Shaping a minibinder against a PTS sugar transporter subunit IIA

A histidine, reaching out from a loop beside a largely nonpolar helix, marked one end of the binding site. The target was the PTS sugar transporter subunit IIA from Paenibacillus, and the binder was a helical protein of 63 residues. Every structure and outcome here was computed, and none came from an assay.

The target sequence was: MSIMTTDKVKMNATAPDKYEAIRMAGQILLDAGHISAEYIDKMLEREEIVSTYVGNGLAIPHGTKESKSFIHSTGISIIQFPQGVDFGEEKAYMVIGIAAQGGEHMEILTGIAVVCSDDENMNKLRSASTPEEIIALFESEMEL

The binder began as: MVTIKQVLRFLRALAAFAGLDEEQEKAFKALMAQLSRFSGERLLSKREKREIYREFRRLVEKQ

Co-folded model of the target and the binder:
Amino acid sequence: MSIMTTDKVKMNATAPDKYEAIRMAGQILLDAGHISAEYIDKMLEREEIVSTYVGNGLAIPHGTKESKSFIHSTGISIIQFPQGVDFGEEKAYMVIGIAAQGGEHMEILTGIAVVCSDDENMNKLRSASTPEEIIALFESEMEL
Amino acid sequence: MVTIKQVLRFLRALAAFAGLDEEQEKAFKALMAQLSRFSGERLLSKREKREIYREFRRLVEKQ
Repeated sequence: MSIMTTDKVKMNATAPDKYEAIRMAGQILLDAGHISAEYIDKMLEREEIVSTYVGNGLAIPHGTKESKSFIHSTGISIIQFPQGVDFGEEKAYMVIGIAAQGGEHMEILTGIAVVCSDDENMNKLRSASTPEEIIALFESEMEL
Repeated sequence: MVTIKQVLRFLRALAAFAGLDEEQEKAFKALMAQLSRFSGERLLSKREKREIYREFRRLVEKQ
């Protein structure tokens, strides 16, 4: 049940481009033991097929379908970019890296969408000062 | 606050991530058509938003 823990949240980050932001999100997952390093390459590959920028300042980098063997456990990484990272037509202010096993991925994704599609929630996420604030918002607002 | 337009945008992205089969794609298109009958600027309550995402989750988790 530790898909979302404070050690996997990075506050007040900067990155020169989306590829570095994706690598940062993947590195957090790697350091937490959720993935092998090869998954990060698959996250970069996946972004080039169709961008993982969803909208409203949110990107959800994740690997290709073929990359599931590089996932060891389900987890997410959360990075706050207060000044944004260019993901194409719009900037991402929240980048959430996703490694999900089996059928867990859609529950996680819809929960993130419930929170992040709402402007008030996104404003709270972008202005949060601590990892605990980020996690508390997701826990209080995510749909079961 | 969240609009129909914003939810449609998020659902399209989620559907692409899910990799829907033929039956799921048909159900997804029906959901999108239903929602597209409303103005994109229409505001959704928290309850309405959650019901839409719950319906989407049910259709993609059906095996």

The binder's first and third helices lay against the target. Each round made substitutions in the baseline, the best binder so far, which was replaced only when a variant beat it.

Round one set L14V, A18V and R50T against the baseline, and the predicted advantage went heavily to the baseline. The binder's Leu14 and Ala18 had rested on the target's Met106, Leu109 and Thr110, while its Arg50 paired with target Glu141. The variant had no reliable pose, so the cause stayed open.

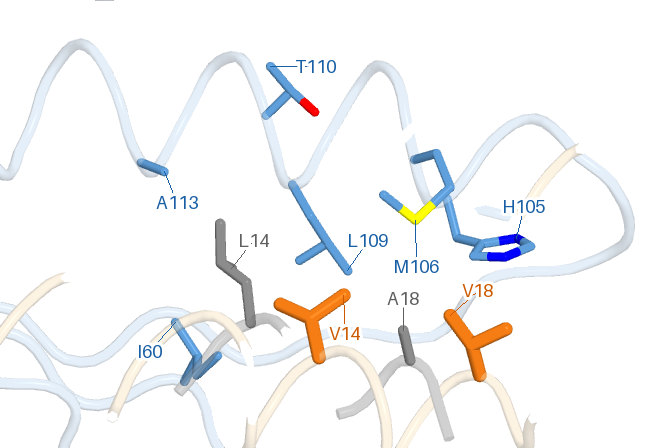
L14V and A18V near target Met106, Leu109 and Thr110, with old side chains gray, new ones orange and target residues blue. The close-ups each come from a single predicted structure, whose polar contacts are dashed; the text counts only contacts that most of the models share.

Against the baseline, M1S, F10M and A27G likely lost on binding by a wide margin. The binder's Phe10 had filled a hollow between the target's loop at Val54 to Leu58 and its helix at Ala113 to Ser117. Methionine reached only part of it, and binder Ser1 lost the backbone hydrogen bonds to target Asp118 and Asp119.

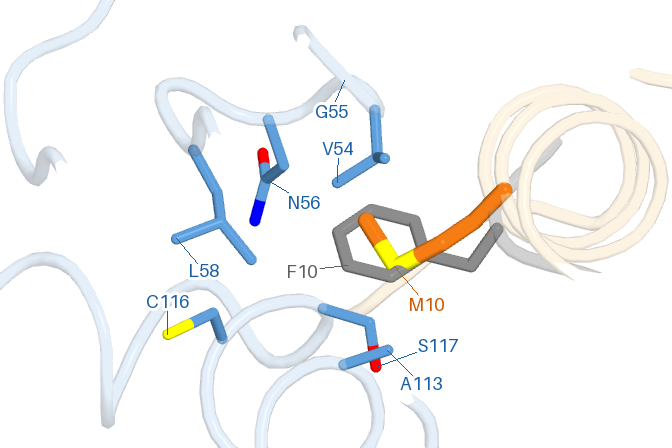
F10M among target Val54, Leu58, Ala113 and Ser117.

Following F10M alone, the complex showed greatly impaired predicted binding. Methionine kept the target's Val54, Ala113 and Ser117 but let go of Gly55, Asn56, Leu58 and Cys116. A slender, flexible chain was apparently a poor replacement for a broad ring.

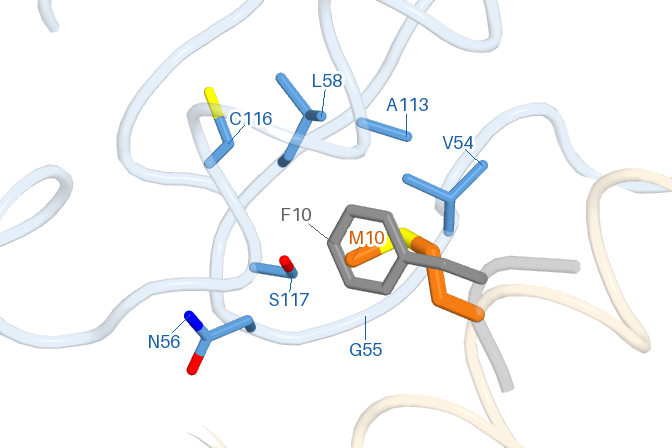
F10M beside target Gly55, Asn56, Leu58 and Cys116.

With V2I, the computed advantage lay firmly with the baseline. Isoleucine touched target Ser117 as valine had, but binder Gln6 lost that contact and binder Met1 lost a hydrogen bond to target Asp118. The extra bulk may have unsettled the binder's tip.

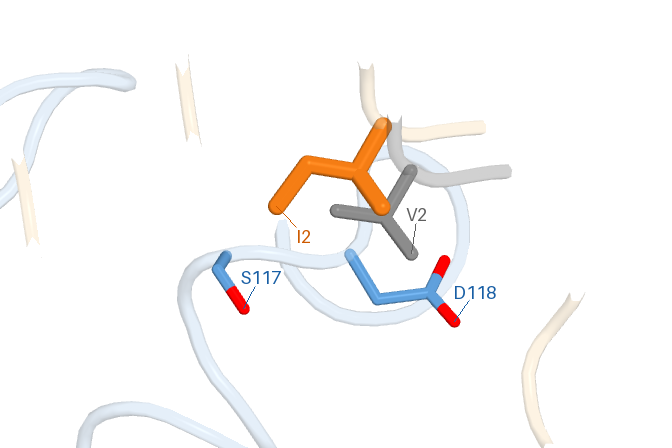
V2I beside target Ser117 and Asp118.

Round five, with F10M, A33G, K49A and V60A, likely lost to the baseline. Methionine again underfilled the hollow, and binder Ala49 gave up lysine's links to target Val114 and Asp118. The contacts did not explain why the loss was milder than with F10M alone.

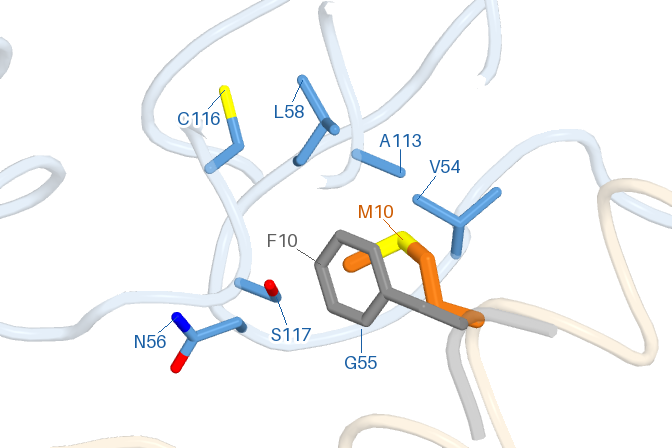
F10M between target Val54 and Ala113.

Following M1K, L14F, A18L and E61R, modelled binding fell sharply. The binder's larger Phe14 reached target Ile60 and Ala113 but left Thr110, and its Leu18 moved from target Met106 to His105 and Leu109. Hydrogen bonds from binder positions 1 and 6 vanished, so the added bulk was not the only suspect.

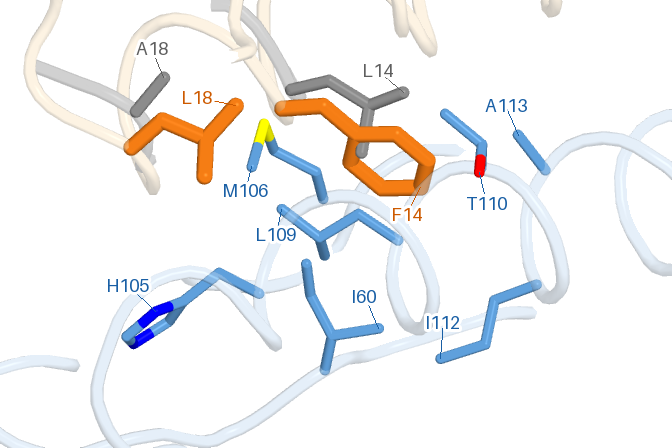
L14F and A18L near target Ile60, His105 and Leu109.

G19D, K29R and R57K versus the baseline came out as a predicted tie, and were not kept. The binder's Asp19 formed a salt bridge with target Lys65, and its Lys57 formed one with target Glu107. Lost packing on target Thr110 may have offset those gains.

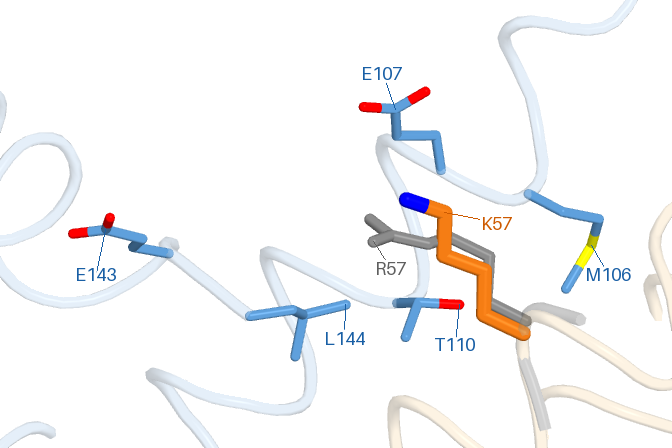
R57K near target Glu107 and Thr110.

Against the baseline, R9Q, F17M and Y53F likely lost badly. The binder's Met17 added contacts with target Thr52 and Ile60. However, its Gln9 dropped the salt bridge to target Glu90, and its Phe53 lacked the hydroxyl that had bonded to target Ser117.

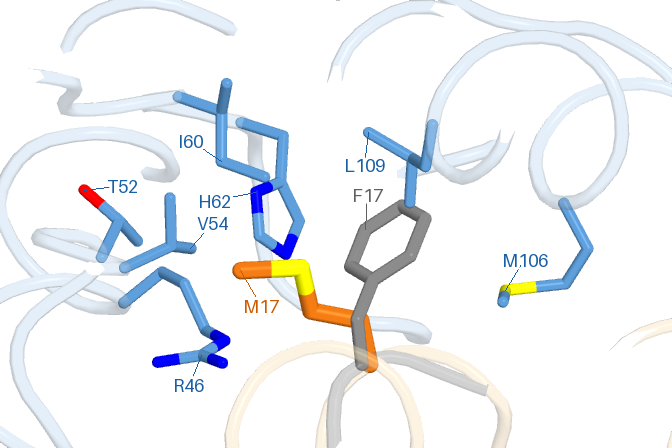
F17M among target Thr52, Ile60, His62 and Leu109.

Following M1S, F17M and E61Q, predicted binding was about unchanged, and the baseline stayed. This time binder Ser1 kept the hydrogen bonds to target Asp118 and Asp119, which needed only its backbone. Binder Met17 packed as in the previous round, suggesting that the trouble there lay elsewhere.

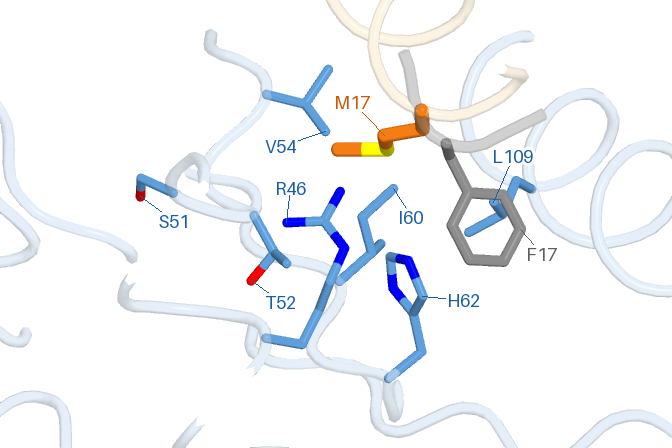
F17M near target Ile60, His62 and Leu109.

Round ten, with Q6E, R9V, F10Q and F17Y, gave the baseline a large computed advantage. The binder's Glu6 sat near the like charge of target Asp118, and its polar Gln10 abandoned the loop side of the hollow. Although binder Tyr17 bonded to target His105, the pose shifted and the binder's tip lost its hold.

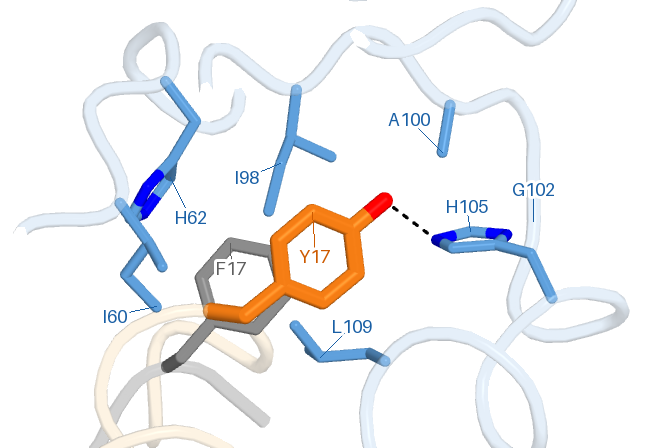
F17Y among target His62, Ile98 and His105.

Against the baseline, F10L, F17L and V60L likely lost heavily. The binder's Leu10 retained only target Val54 and Ala113, its Leu17 left target Leu109, and its Leu60 merely grazed target Met106. The pose shifted again, suggesting that nonpolar character without the matching shape was not enough.

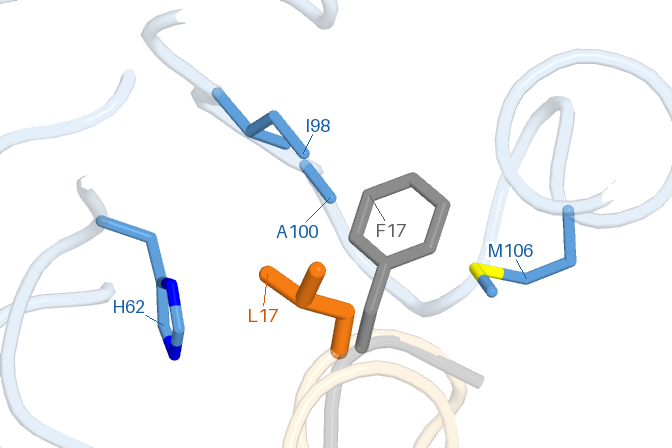
F17L near target His62, Ile98 and Met106, with the old binder laid onto the new pose.

Following Q6T, F10M, E22P and R54Q, predicted binding was much weaker. Binder Thr6 only brushed target Asn56, where glutamine had made a hydrogen bond, and binder Met10 left much of the hollow untouched. F10M, already costly by itself, could have accounted for the result.

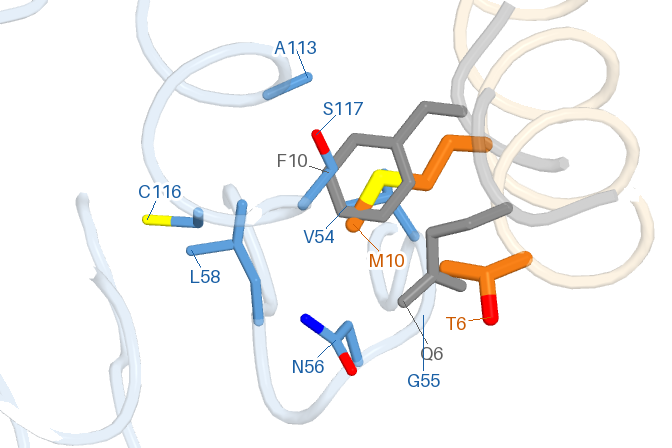
F10M and Q6T near target Val54, Asn56 and Ser117.

For F10A, K49R and R54Q, the modelled advantage went strongly to the baseline. No dependable pose emerged. Removing the ring from the hollow was a plausible cause, though it was not tested separately.

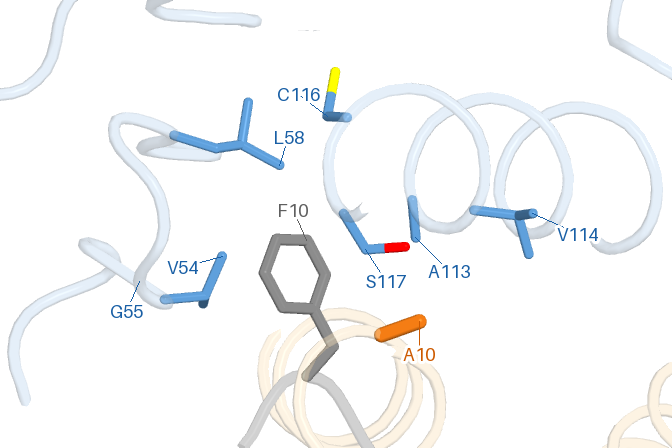
F10A near target Val54, Leu58 and Ala113.

Against the baseline, R57L likely won on binding, and it became the new baseline. The binder's arginine had lain on target Glu107 and Thr110 without forming a salt bridge. Leucine packed on target Met106 and Glu107, and binder Leu14 also reached Met106. A compact nonpolar side chain seemed to suit this patch, despite the acid beside it.

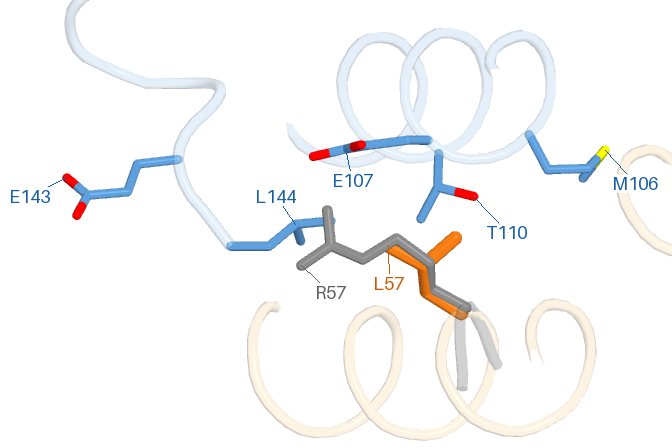
R57L near target Met106, Glu107 and Thr110.

Following M1V, V2T, L57Q and E61Y, predicted binding was impaired. Binder Thr2 gained a hydrogen bond to target Asp118, but binder Gln57 only skimmed the surface that leucine had covered, and its Tyr61 added little. The lost packing was a reasonable, though unproven, explanation.

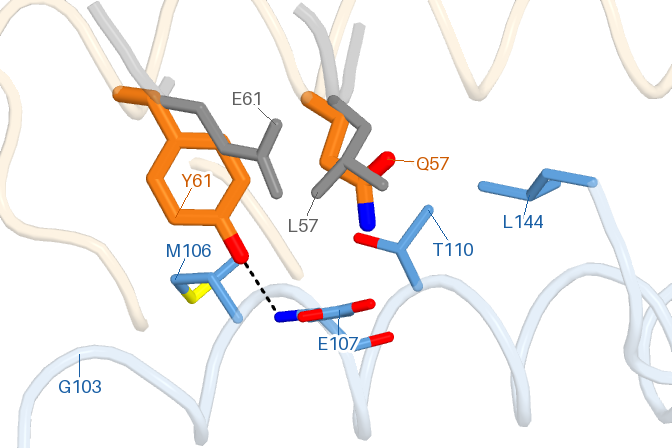
L57Q and E61Y near target Met106 and Glu107.

Y53F versus the baseline ended with the computed advantage to the baseline. The ring still lay on target Thr110, Ala113 and Val114, but the hydrogen bond to target Ser117 was gone. With nothing else substituted, this pointed to the value of the tyrosine hydroxyl.

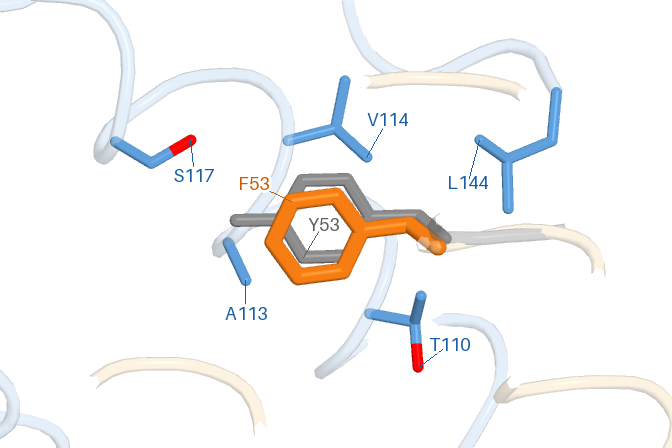
Y53F beside target Ala113, Val114 and Ser117.

Against the baseline, L8M, G19D and F56W likely won, and all were carried forward. The binder's Trp56 kept phenylalanine's contact with target Met106 and added packing and a hydrogen bond to target Thr110, a pairing that an indole ring can supply. Binder Asp19 again bridged to target Lys65, while its Met8 made no lasting contact. The credit could not be divided.

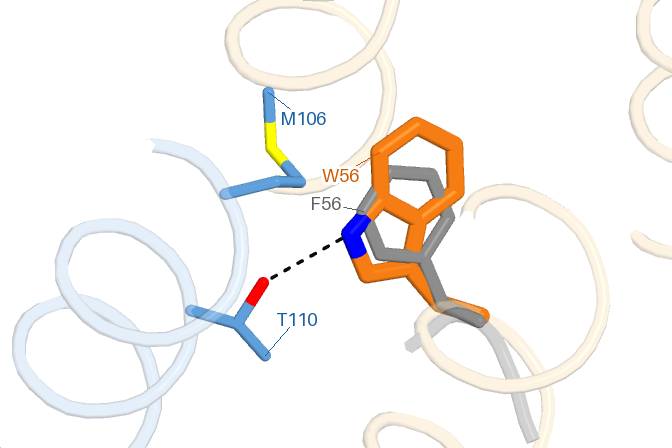
F56W beside target Met106 and Thr110.

Following Q6T, R9Q, K49A and E61Q, predicted binding improved, and this variant became the baseline. The binder gave up salt bridges to target Glu90 and Asp118 and a side-chain hydrogen bond to Asn56. In return, its Gln61 removed a negative charge near target Glu107, its Phe10 regained target Leu58, and its Leu14 regained target Thr110. Closer packing and less repulsion may have outweighed the losses.

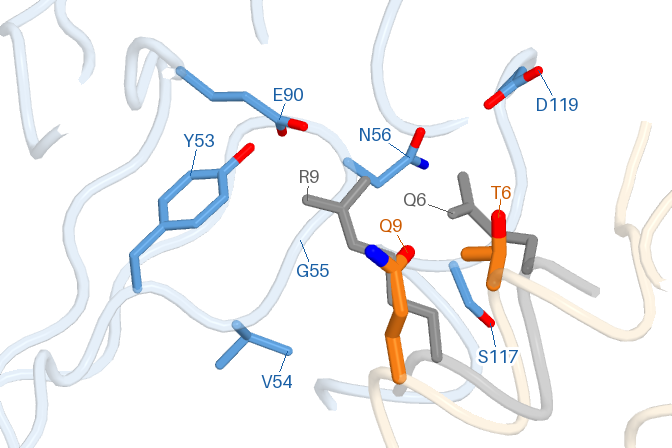
Q6T and R9Q near target Gly55, Asn56, Glu90 and Ser117.

With F17Y, A18T, Y53F and L57K, the modelled advantage stayed with the baseline. Binder Tyr17 touched the same residues as phenylalanine, and its Thr18 packed on target Met106. Binder Lys57 traded Met106 for a salt bridge to target Glu107, while binder Phe53 again forfeited the bond to target Ser117, a substitution already unfavorable alone.

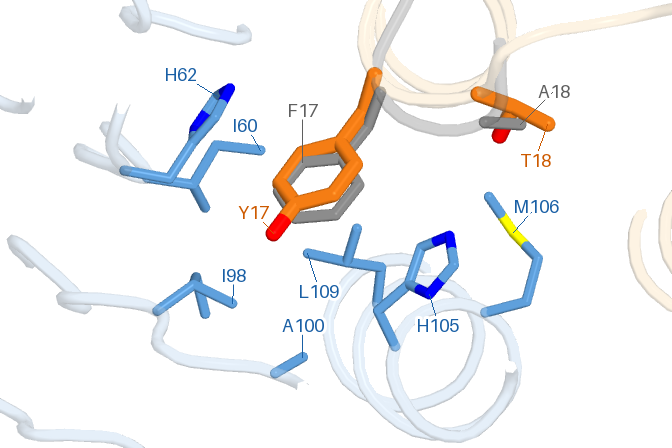
F17Y and A18T near target His62, His105 and Met106.

The best design came from round eighteen and carried Q6T, L8M, R9Q, G19D, K49A, F56W, R57L and E61Q. It was predicted to bind far better than the starting binder, with a confidently modelled interface.

Its sequence was: MVTIKTVMQFLRALAAFADLDEEQEKAFKALMAQLSRFSGERLLSKREAREIYREWLRLVQKQ

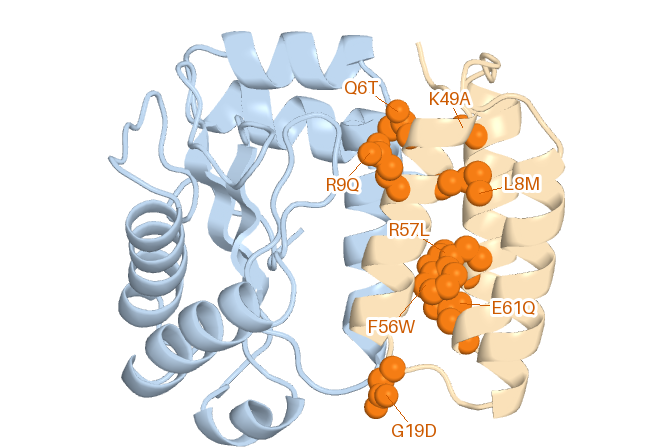
The final complex, with the target pale blue, the binder pale orange and the substituted side chains as orange spheres.

So what did this target want? The predictions favored phenylalanine at binder position 10, filling the hollow between target Val54 and Cys116, and tyrosine at 53, lying on the target's helix and bonding to its Ser117. They favored nonpolar cover around target Met106 and Thr110, from leucine at binder position 57 and, on less direct evidence, Leu14, Trp56 and Val60. Binder position 17 carried phenylalanine against target His62 and Leu109, though methionine seemed tolerable.

At the edges, the favored design kept the binder's Met1 backbone bonded to target Asp118 and Asp119, its Asp19 paired with target Lys65, and its Lys46 and Arg50 paired with target Glu141. Salt bridges from binder positions 9 and 49 appeared dispensable. The predictions argued against replacing the ring at binder position 10, removing the hydroxyl at 53, enlarging Val2 to isoleucine, or trading the leucine at 57 for a polar side chain.